# Shaping a nanobody against a DUF3768 domain

A site built from helix, strand and loop poses a mixed chemical problem: a binder must cover greasy side chains while offering partners to any polar groups it buries. Here that site belonged to a DUF3768 domain-containing protein from Hyphomicrobiales, and the binder was a nanobody. All structures were computed, and every change in binding reflects a model's assessment of the predicted interface rather than a measurement.

Target sequence: MSNDPAIVAKIRELNDQLRTTATGGKIVIVGALSGQPLSEHAAALSHVRRFDKFDEGNDPYGEHDFGAFEIDGQRYHWKIDYFALDEMSGSEHPEDPNVTVRVLSIYYAEDQ

Starting nanobody: DVQLVESGGGLVQPGGSLRLSCAASGRPFSSAIMGWFRQAPGKAREFVVAIFSEDLTFDAVSLEGRFTISRDNAKNTVYLQINSLRPEDTAVYYCASSDQYSLPLILNFNDLAYWGQGTLVTVSS

The two are predicted to dock like this:
Amino acid sequence: MSNDPAIVAKIRELNDQLRTTATGGKIVIVGALSGQPLSEHAAALSHVRRFDKFDEGNDPYGEHDFGAFEIDGQRYHWKIDYFALDEMSGSEHPEDPNVTVRVLSIYYAEDQ
Amino acid sequence: DVQLVESGGGLVQPGGSLRLSCAASGRPFSSAIMGWFRQAPGKAREFVVAIFSEDLTFDAVSLEGRFTISRDNAKNTVYLQINSLRPEDTAVYYCASSDQYSLPLILNFNDLAYWGQGTLVTVSS
């Protein structure tokens, strides 16, 4: 976690790019949701792409790396994790895409 | 096995419109993620737009909605509608496709498995 505003802004930019365009990283559907029909995957992806409800409670550091939404009573989470290039450890520099594999995961909130 | 063949490129005037086609073969098309990319001379290939399903598309924000993707599953064909053409849209346009849909679902539009040969769009100055 960094207190440098320029680093936080770069992380947010990269996270928003991945969430809204599916470029600059990977978007994966995990947990019980992964076994559901493609139509439910598409609905969840649409909500993640359009997500804009960031606030102090769910985004205290301003990175835009987590959100929760609901479709027809079912609660979902999405989150972004920053891995080193080997994808086995965390990135030392999440603001640097050359050393980071950025992964957005979508899952049912209860699978957390 | 999978082949993607683009068509519809050519010389157009600024402000005009053009529709590119990408005929796909070798497997069911409706379960694949399809996209369009372009490469201007001397520049890196860039993402234009992709379609996951009829109700979900992704587009590059910088293109201001001038590029619309659609899919005709019966013809196994993806289209790119380009409106309000500008000289900077001059590029080779490539169609690309993911591998067959499988679980767990992984989306990465920078790294699609299959690519067409490209079709040239030239916008006159």

Residues are numbered sequentially along each chain, without an antibody scheme. Mutations always refer to the nanobody, and each mutant was built on, and compared with, the best design so far.

## The helical face and its neighbours

The first mutation, L56->Q, replaced a CDR2 leucine resting on target helix residues A42, L45 and S46. Predicted affinity turned out lower. The model could not place the mutant reliably, but an amide plausibly suited this largely nonpolar patch less well.

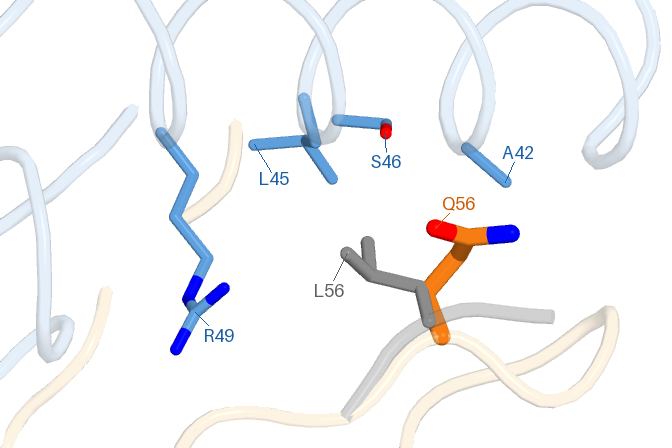
L56->Q laid onto the earlier pose near target A42, L45, S46 and R49, with the old side chain gray, the new one orange and target residues blue. Throughout, dashed lines are the polar contacts of just the one model drawn; the text goes by what most predictions agree on, which may be fewer bonds.

In S53->T/N110->D, the CDR2 serine had grazed target A42, while the CDR3 asparagine lay against target T23 and hydrogen-bonded to the G24 backbone. Carrying both mutations, the binder was predicted to bind better, and they were kept. Both new residues preserved the old contacts, and binder L105 left target H41, so the contacts did not explain the gain.

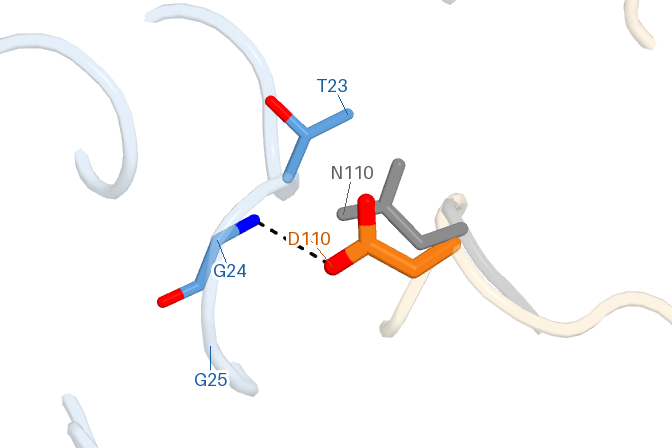
N110->D beside target T23, G24 and G25.

Y101->S/L107->Y/F109->V altered CDR3, where Y101 had begun against target L38, L107 covered target L45 and paired backbones with I27, and F109 met target A22 through packing and a backbone hydrogen bond. So edited, the binder was expected to bind far less strongly. No dependable pose emerged; removing two aromatic rings while enlarging the leucine may have spoiled the loop's fit.

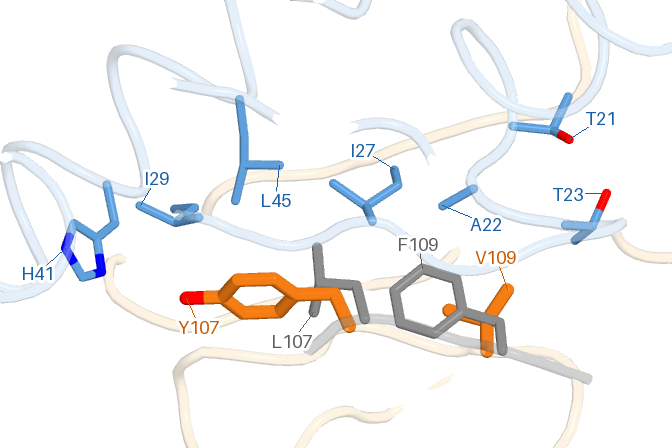
L107->Y/F109->V among target T21, A22, I27, I29, H41 and L45.

L56->K returned to the leucine over target A42, L45 and S46. Computed affinity fell sharply. The lysine only brushed A42, suggesting, as glutamine had, that this patch preferred a hydrocarbon cover.

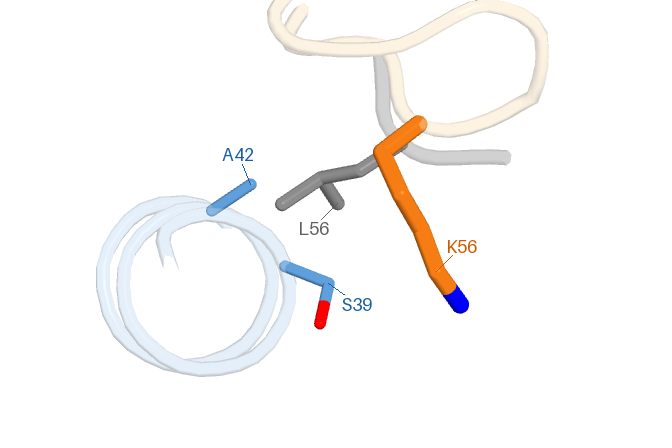
L56->K near target S39 and A42, with the old binder laid onto the new pose.

F52->Y/F58->T/L107->Y changed CDR2 phenylalanines touching target L38, A42 and L45 (F52) and T21, A22 and R49 (F58), along with the leucine at target I27 and L45. The mutant was predicted to bind much worse. Its pose was uncertain, and no mutation could be singled out, although all three made hydrophobic contacts more polar.

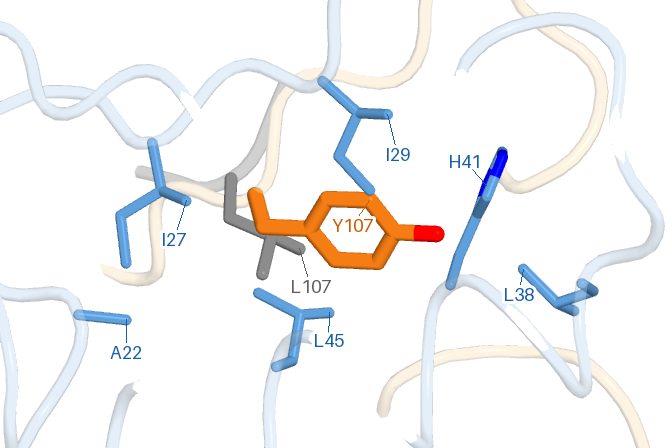
L107->Y near target I27, I29, H41 and L45.

## The strand edge and the helix flanks

I106->T shortened a CDR3 side chain lying across target strand residues K26 and V28. With this mutation, the binder was expected to bind more strongly, and it became the best design so far. Threonine kept only the V28 contact. Its branched shape suits an extended backbone, and its hydroxyl may have been more comfortable at an exposed edge.

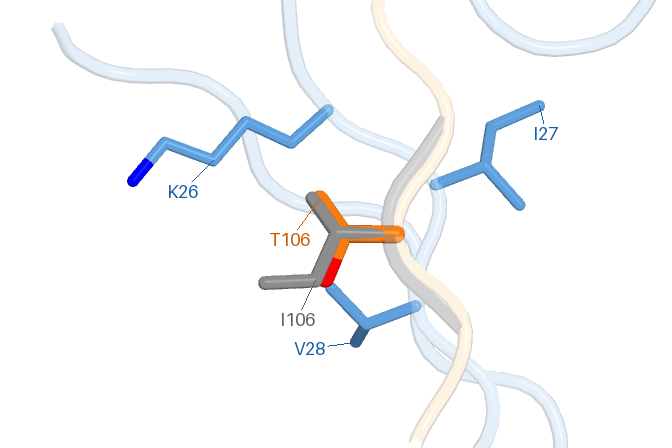
I106->T against target K26, I27 and V28.

L103->G removed a CDR3 side chain that leaned on target H41. Modelled affinity came out lower. Glycine made no lasting contact, and although binder Y101 gained a hydrogen bond to H41, this apparently did not offset the lost packing or a looser loop.

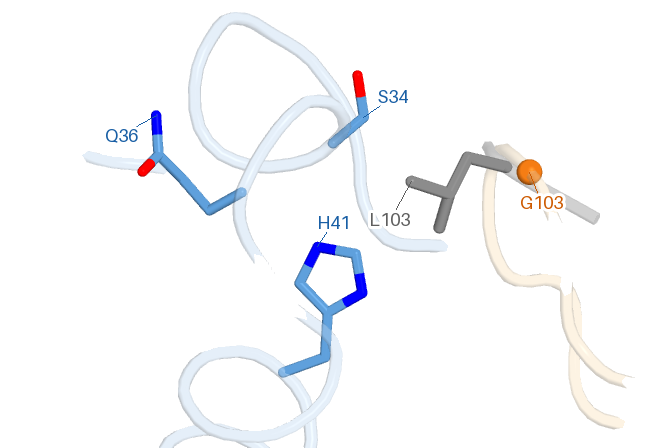
L103->G near target S34, Q36 and H41.

S31->T/F52->L/F58->W combined a CDR1 position lacking stable target contacts with the rings at target L38, A42 and L45 (F52) and T21 and R49 (F58). The mutant was predicted to bind better, and all three mutations were carried forward.

T31 remained disengaged, L52 merely skimmed L38, and W58 retained T21 and R49. In CDR3, L103 gained target P37 and L38 and P104 reached target S34, while L105 lost its packing and backbone bond with target I29. The benefit may have come from this resettling, but no mutation was isolated.

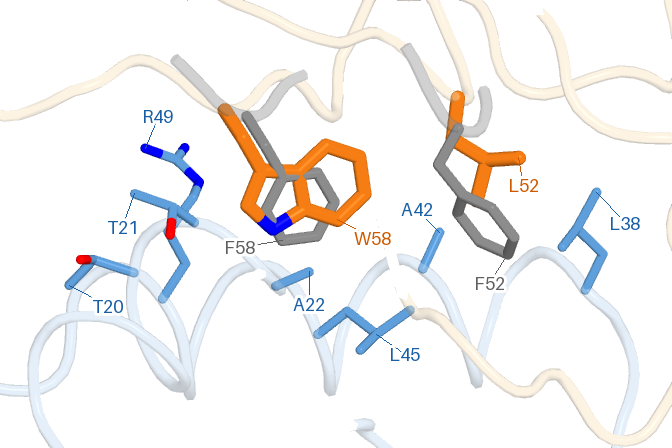
F58->W/F52->L with target T21, L38, A42, L45 and R49.

## Around target L38

L105->Y enlarged a CDR3 leucine that now touched target L38. So altered, the binder was expected to bind far less strongly. The backbone bond to target I29 returned, but binder L103 lost target P37 and L38, and P104 lost target S34. The ring probably displaced the loop's tip.

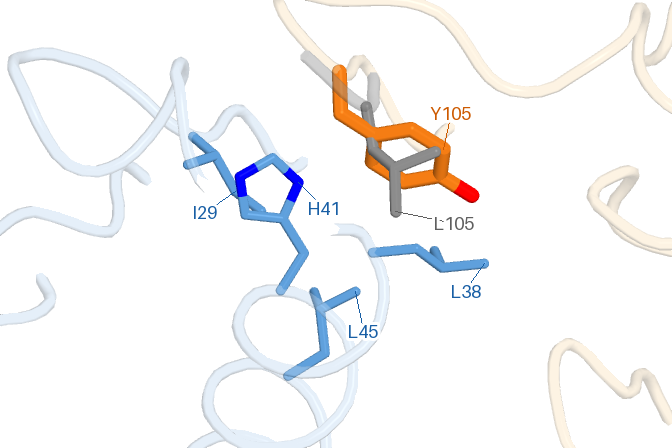
L105->Y among target I29, L38, H41 and L45.

Y101->Q exchanged the aromatic ring on target L38 for an amide. Affinity was predicted to drop. Glutamine found no persistent partner, and binder L105 regained its bond to target I29 without rescuing the result, so the ring's packing probably mattered.

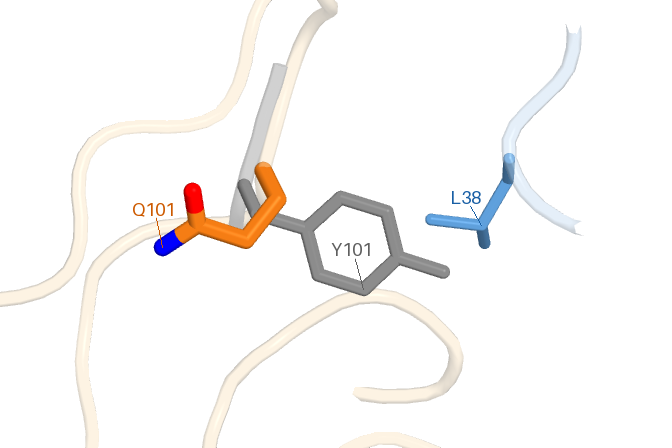
Y101->Q beside target L38.

Y101->D/P104->S replaced that tyrosine and the proline touching target S34. Carrying this pair, the binder fared much worse in the prediction. Neither new residue held onto the target, and binder L103 and L105 lost target P37 and L38, respectively. Both a charge near a greasy surface and a less rigid loop could have contributed.

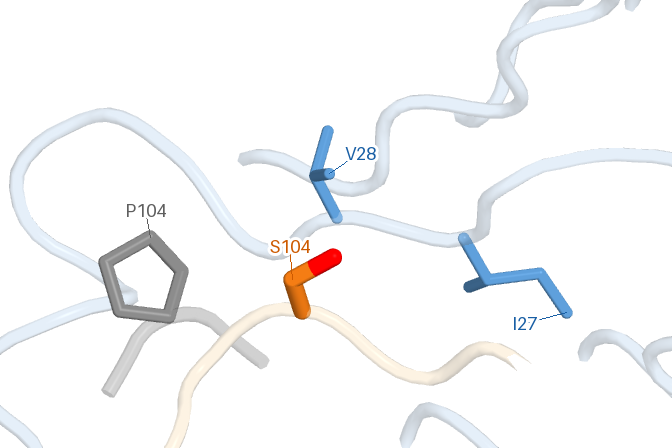
P104->S with target I27 and V28, the old binder laid onto the new pose.

In L52->Q/D59->N/L107->T, the CDR2 residues had only glancing contacts, L52 with target L38 and D59 with target T20 and T21, while L107 engaged target I27 and L45. This binder was expected to bind far less strongly. It could not be positioned with confidence. Shortening L107, the most engaged of the three, was a plausible but unproven cause.

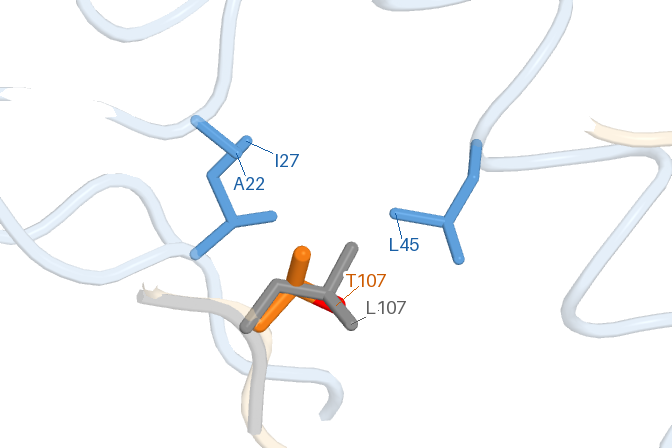
L107->T near target A22, I27 and L45.

## The strand and the loop before it

L107->Y/F109->W enlarged the leucine at target I27 and L45 and the phenylalanine at target T21 and A22. Computed affinity proved lower. Y107 kept the backbone pairing, spread over target I27, I29, H41 and L45, and hydrogen-bonded to H41. W109 touched A22 and T23 and bonded to the T21 backbone, but the backbone bond to A22 disappeared. Binder F47 also lost target T21 and T23, and W58 lost target R49, suggesting that the added bulk pushed neighbours away.

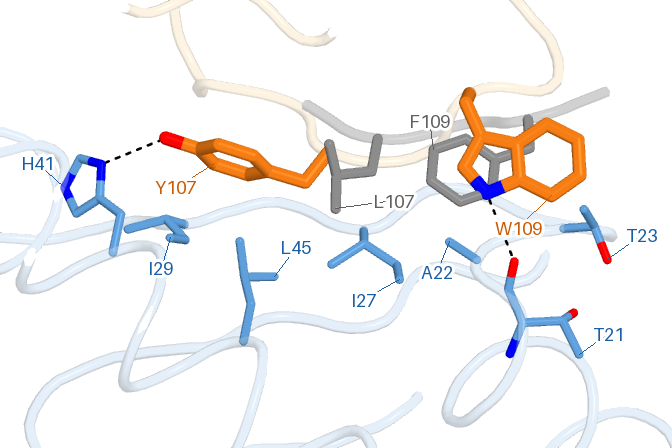
L107->Y/F109->W among target T21, A22, T23, I27, I29, H41 and L45.

Y101->M/D110->T changed the ring on target L38 and the aspartate at target T23 and G24. With both, the binder was predicted to bind worse. Methionine, though hydrophobic, did not hold L38, and threonine kept the G24 hydrogen bond but lost T23. Either loss might have been responsible.

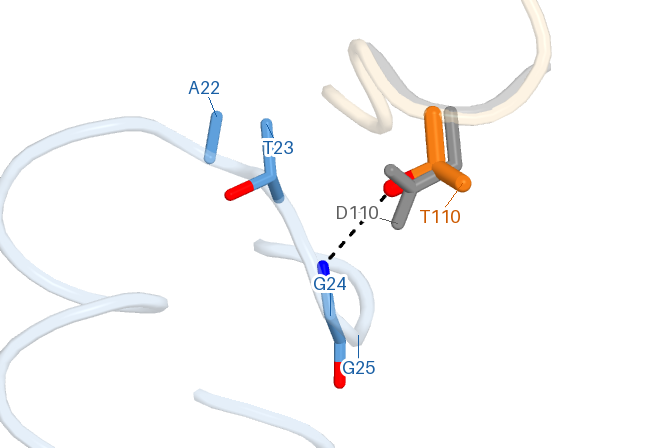
D110->T beside target A22, T23, G24 and G25.

T106->A trimmed the threonine resting on target V28. Thus edited, the binder was expected to bind less strongly. Alanine only grazed target I27 and V28, and binder L103 slipped off target P37 and L38. With threonine ahead of both isoleucine and alanine, this position seemed to suit a small, branched, partly polar residue.

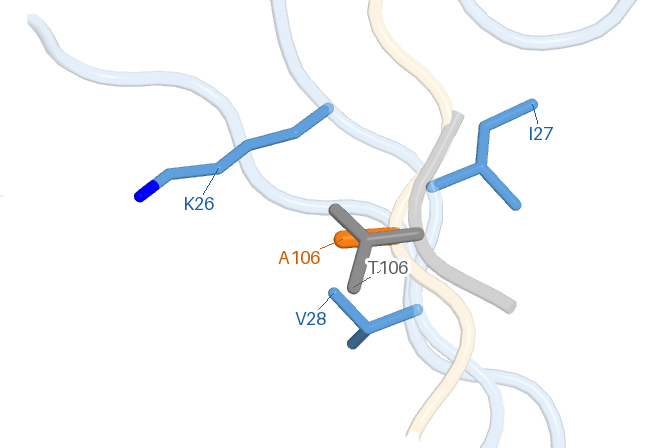
T106->A against target K26, I27 and V28.

## The ends of the helix and the adjoining strand

Y101->H put a smaller, more polar ring in place of the tyrosine on target L38. Predicted affinity was lower. Histidine made no sustained contact, and binder L103 lost target P37, L38 and H41. Aromaticity alone appeared insufficient, perhaps because tyrosine also braced its neighbours.

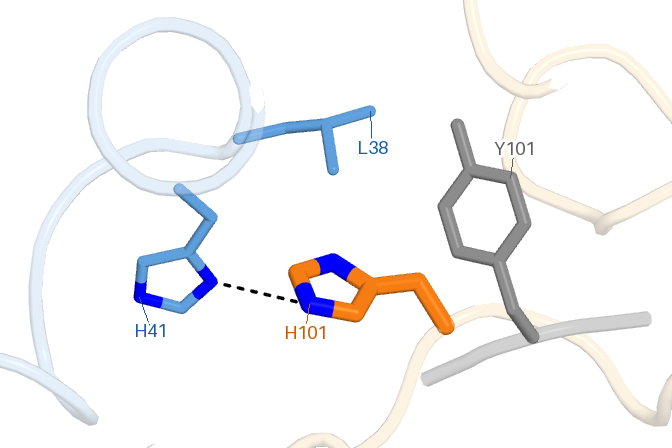
Y101->H near target L38 and H41.

Y101->K introduced a flexible cation at the same contact with target L38. This mutant was modelled to bind much worse. Lysine stayed clear of the target, while binder P104 and L105 exchanged their target partners, S34 and L38. Charge seemed particularly ill suited to this nonpolar corner.

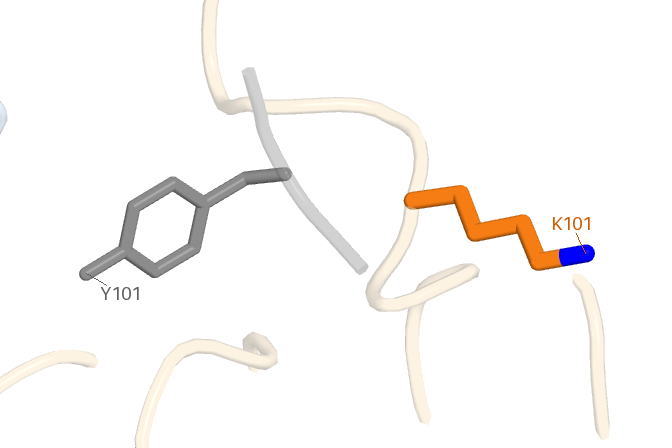
Y101->K with the old binder laid onto the new pose and no target residue near enough to be drawn.

T57->L/W58->Y/L107->H altered a CDR2 threonine whose backbone bonded to target R49, the tryptophan at target T21 and R49, and the leucine at target I27 and L45. The binder was expected to bind far less strongly. No trustworthy pose was obtained, leaving the cause open, though a polar ring may have fitted poorly against L45.

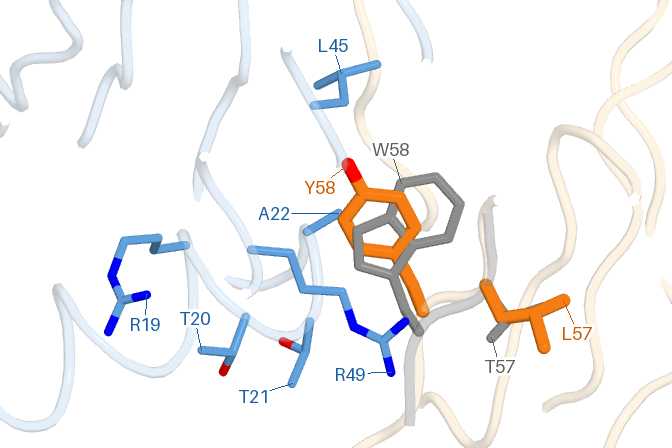
W58->Y/T57->L near target T20, T21, L45 and R49.

L107->P/N108->E replaced the leucine paired with target I27 and the adjacent asparagine, which touched target K26. Affinity was predicted to be far lower. The pose was unresolved, but proline lacks the amide hydrogen used in strand pairing, which probably outweighed any attraction between glutamate and K26.

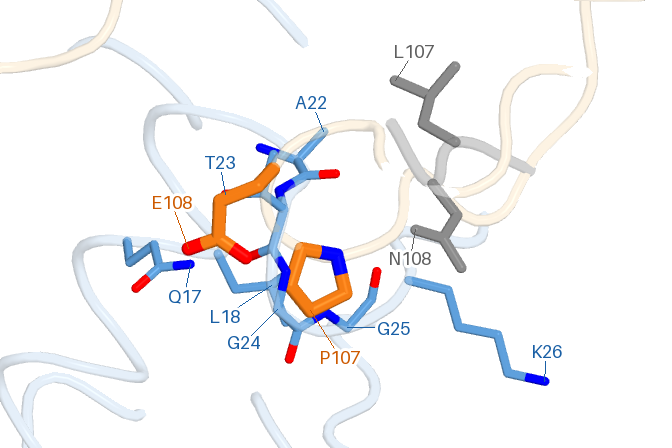
L107->P/N108->E laid onto the earlier pose near target A22, T23, G24 and K26.

## What the site asks of a binder

The best design overall carried S31->T/F52->L/S53->T/F58->W/I106->T/N110->D. Its interface was modelled with confidence, and it was predicted to bind far better than the starting nanobody.

Final nanobody: DVQLVESGGGLVQPGGSLRLSCAASGRPFSTAIMGWFRQAPGKAREFVVAILTEDLTWDAVSLEGRFTISRDNAKNTVYLQINSLRPEDTAVYYCASSDQYSLPLTLNFDDLAYWGQGTLVTVSS

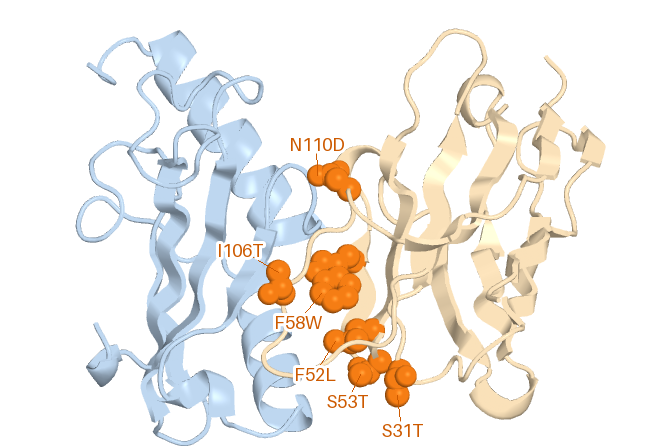
The final complex, with the target pale blue, the binder pale orange and side chains that differ from the start as orange spheres.

Along the target helix, the predictions favored hydrophobic cover: binder L56 over A42, L45 and S46, and Y101, L103 and L105 around L38. At the target strand, they favored a small branched residue, binder T106, on V28, and L107 pairing with the I27 backbone while reaching L45. Every mutant that replaced L107 lost ground, although it was never changed alone.

Around the target loop, the favored design placed aromatic F47, W58 and F109 against T21, with W58 also meeting R49 and F109 bonding to the A22 backbone. A short polar residue, binder D110, bonded to the G24 backbone. These preferences were less certain, since none of these positions was tested singly.

The predictions argued against polar or charged replacements at binder positions 56 and 101, stripping the side chains at 103 and 106, a bulky ring at 105, and probably proline at 107. Extra hydrogen bonds did not compensate when the surrounding packing was lost.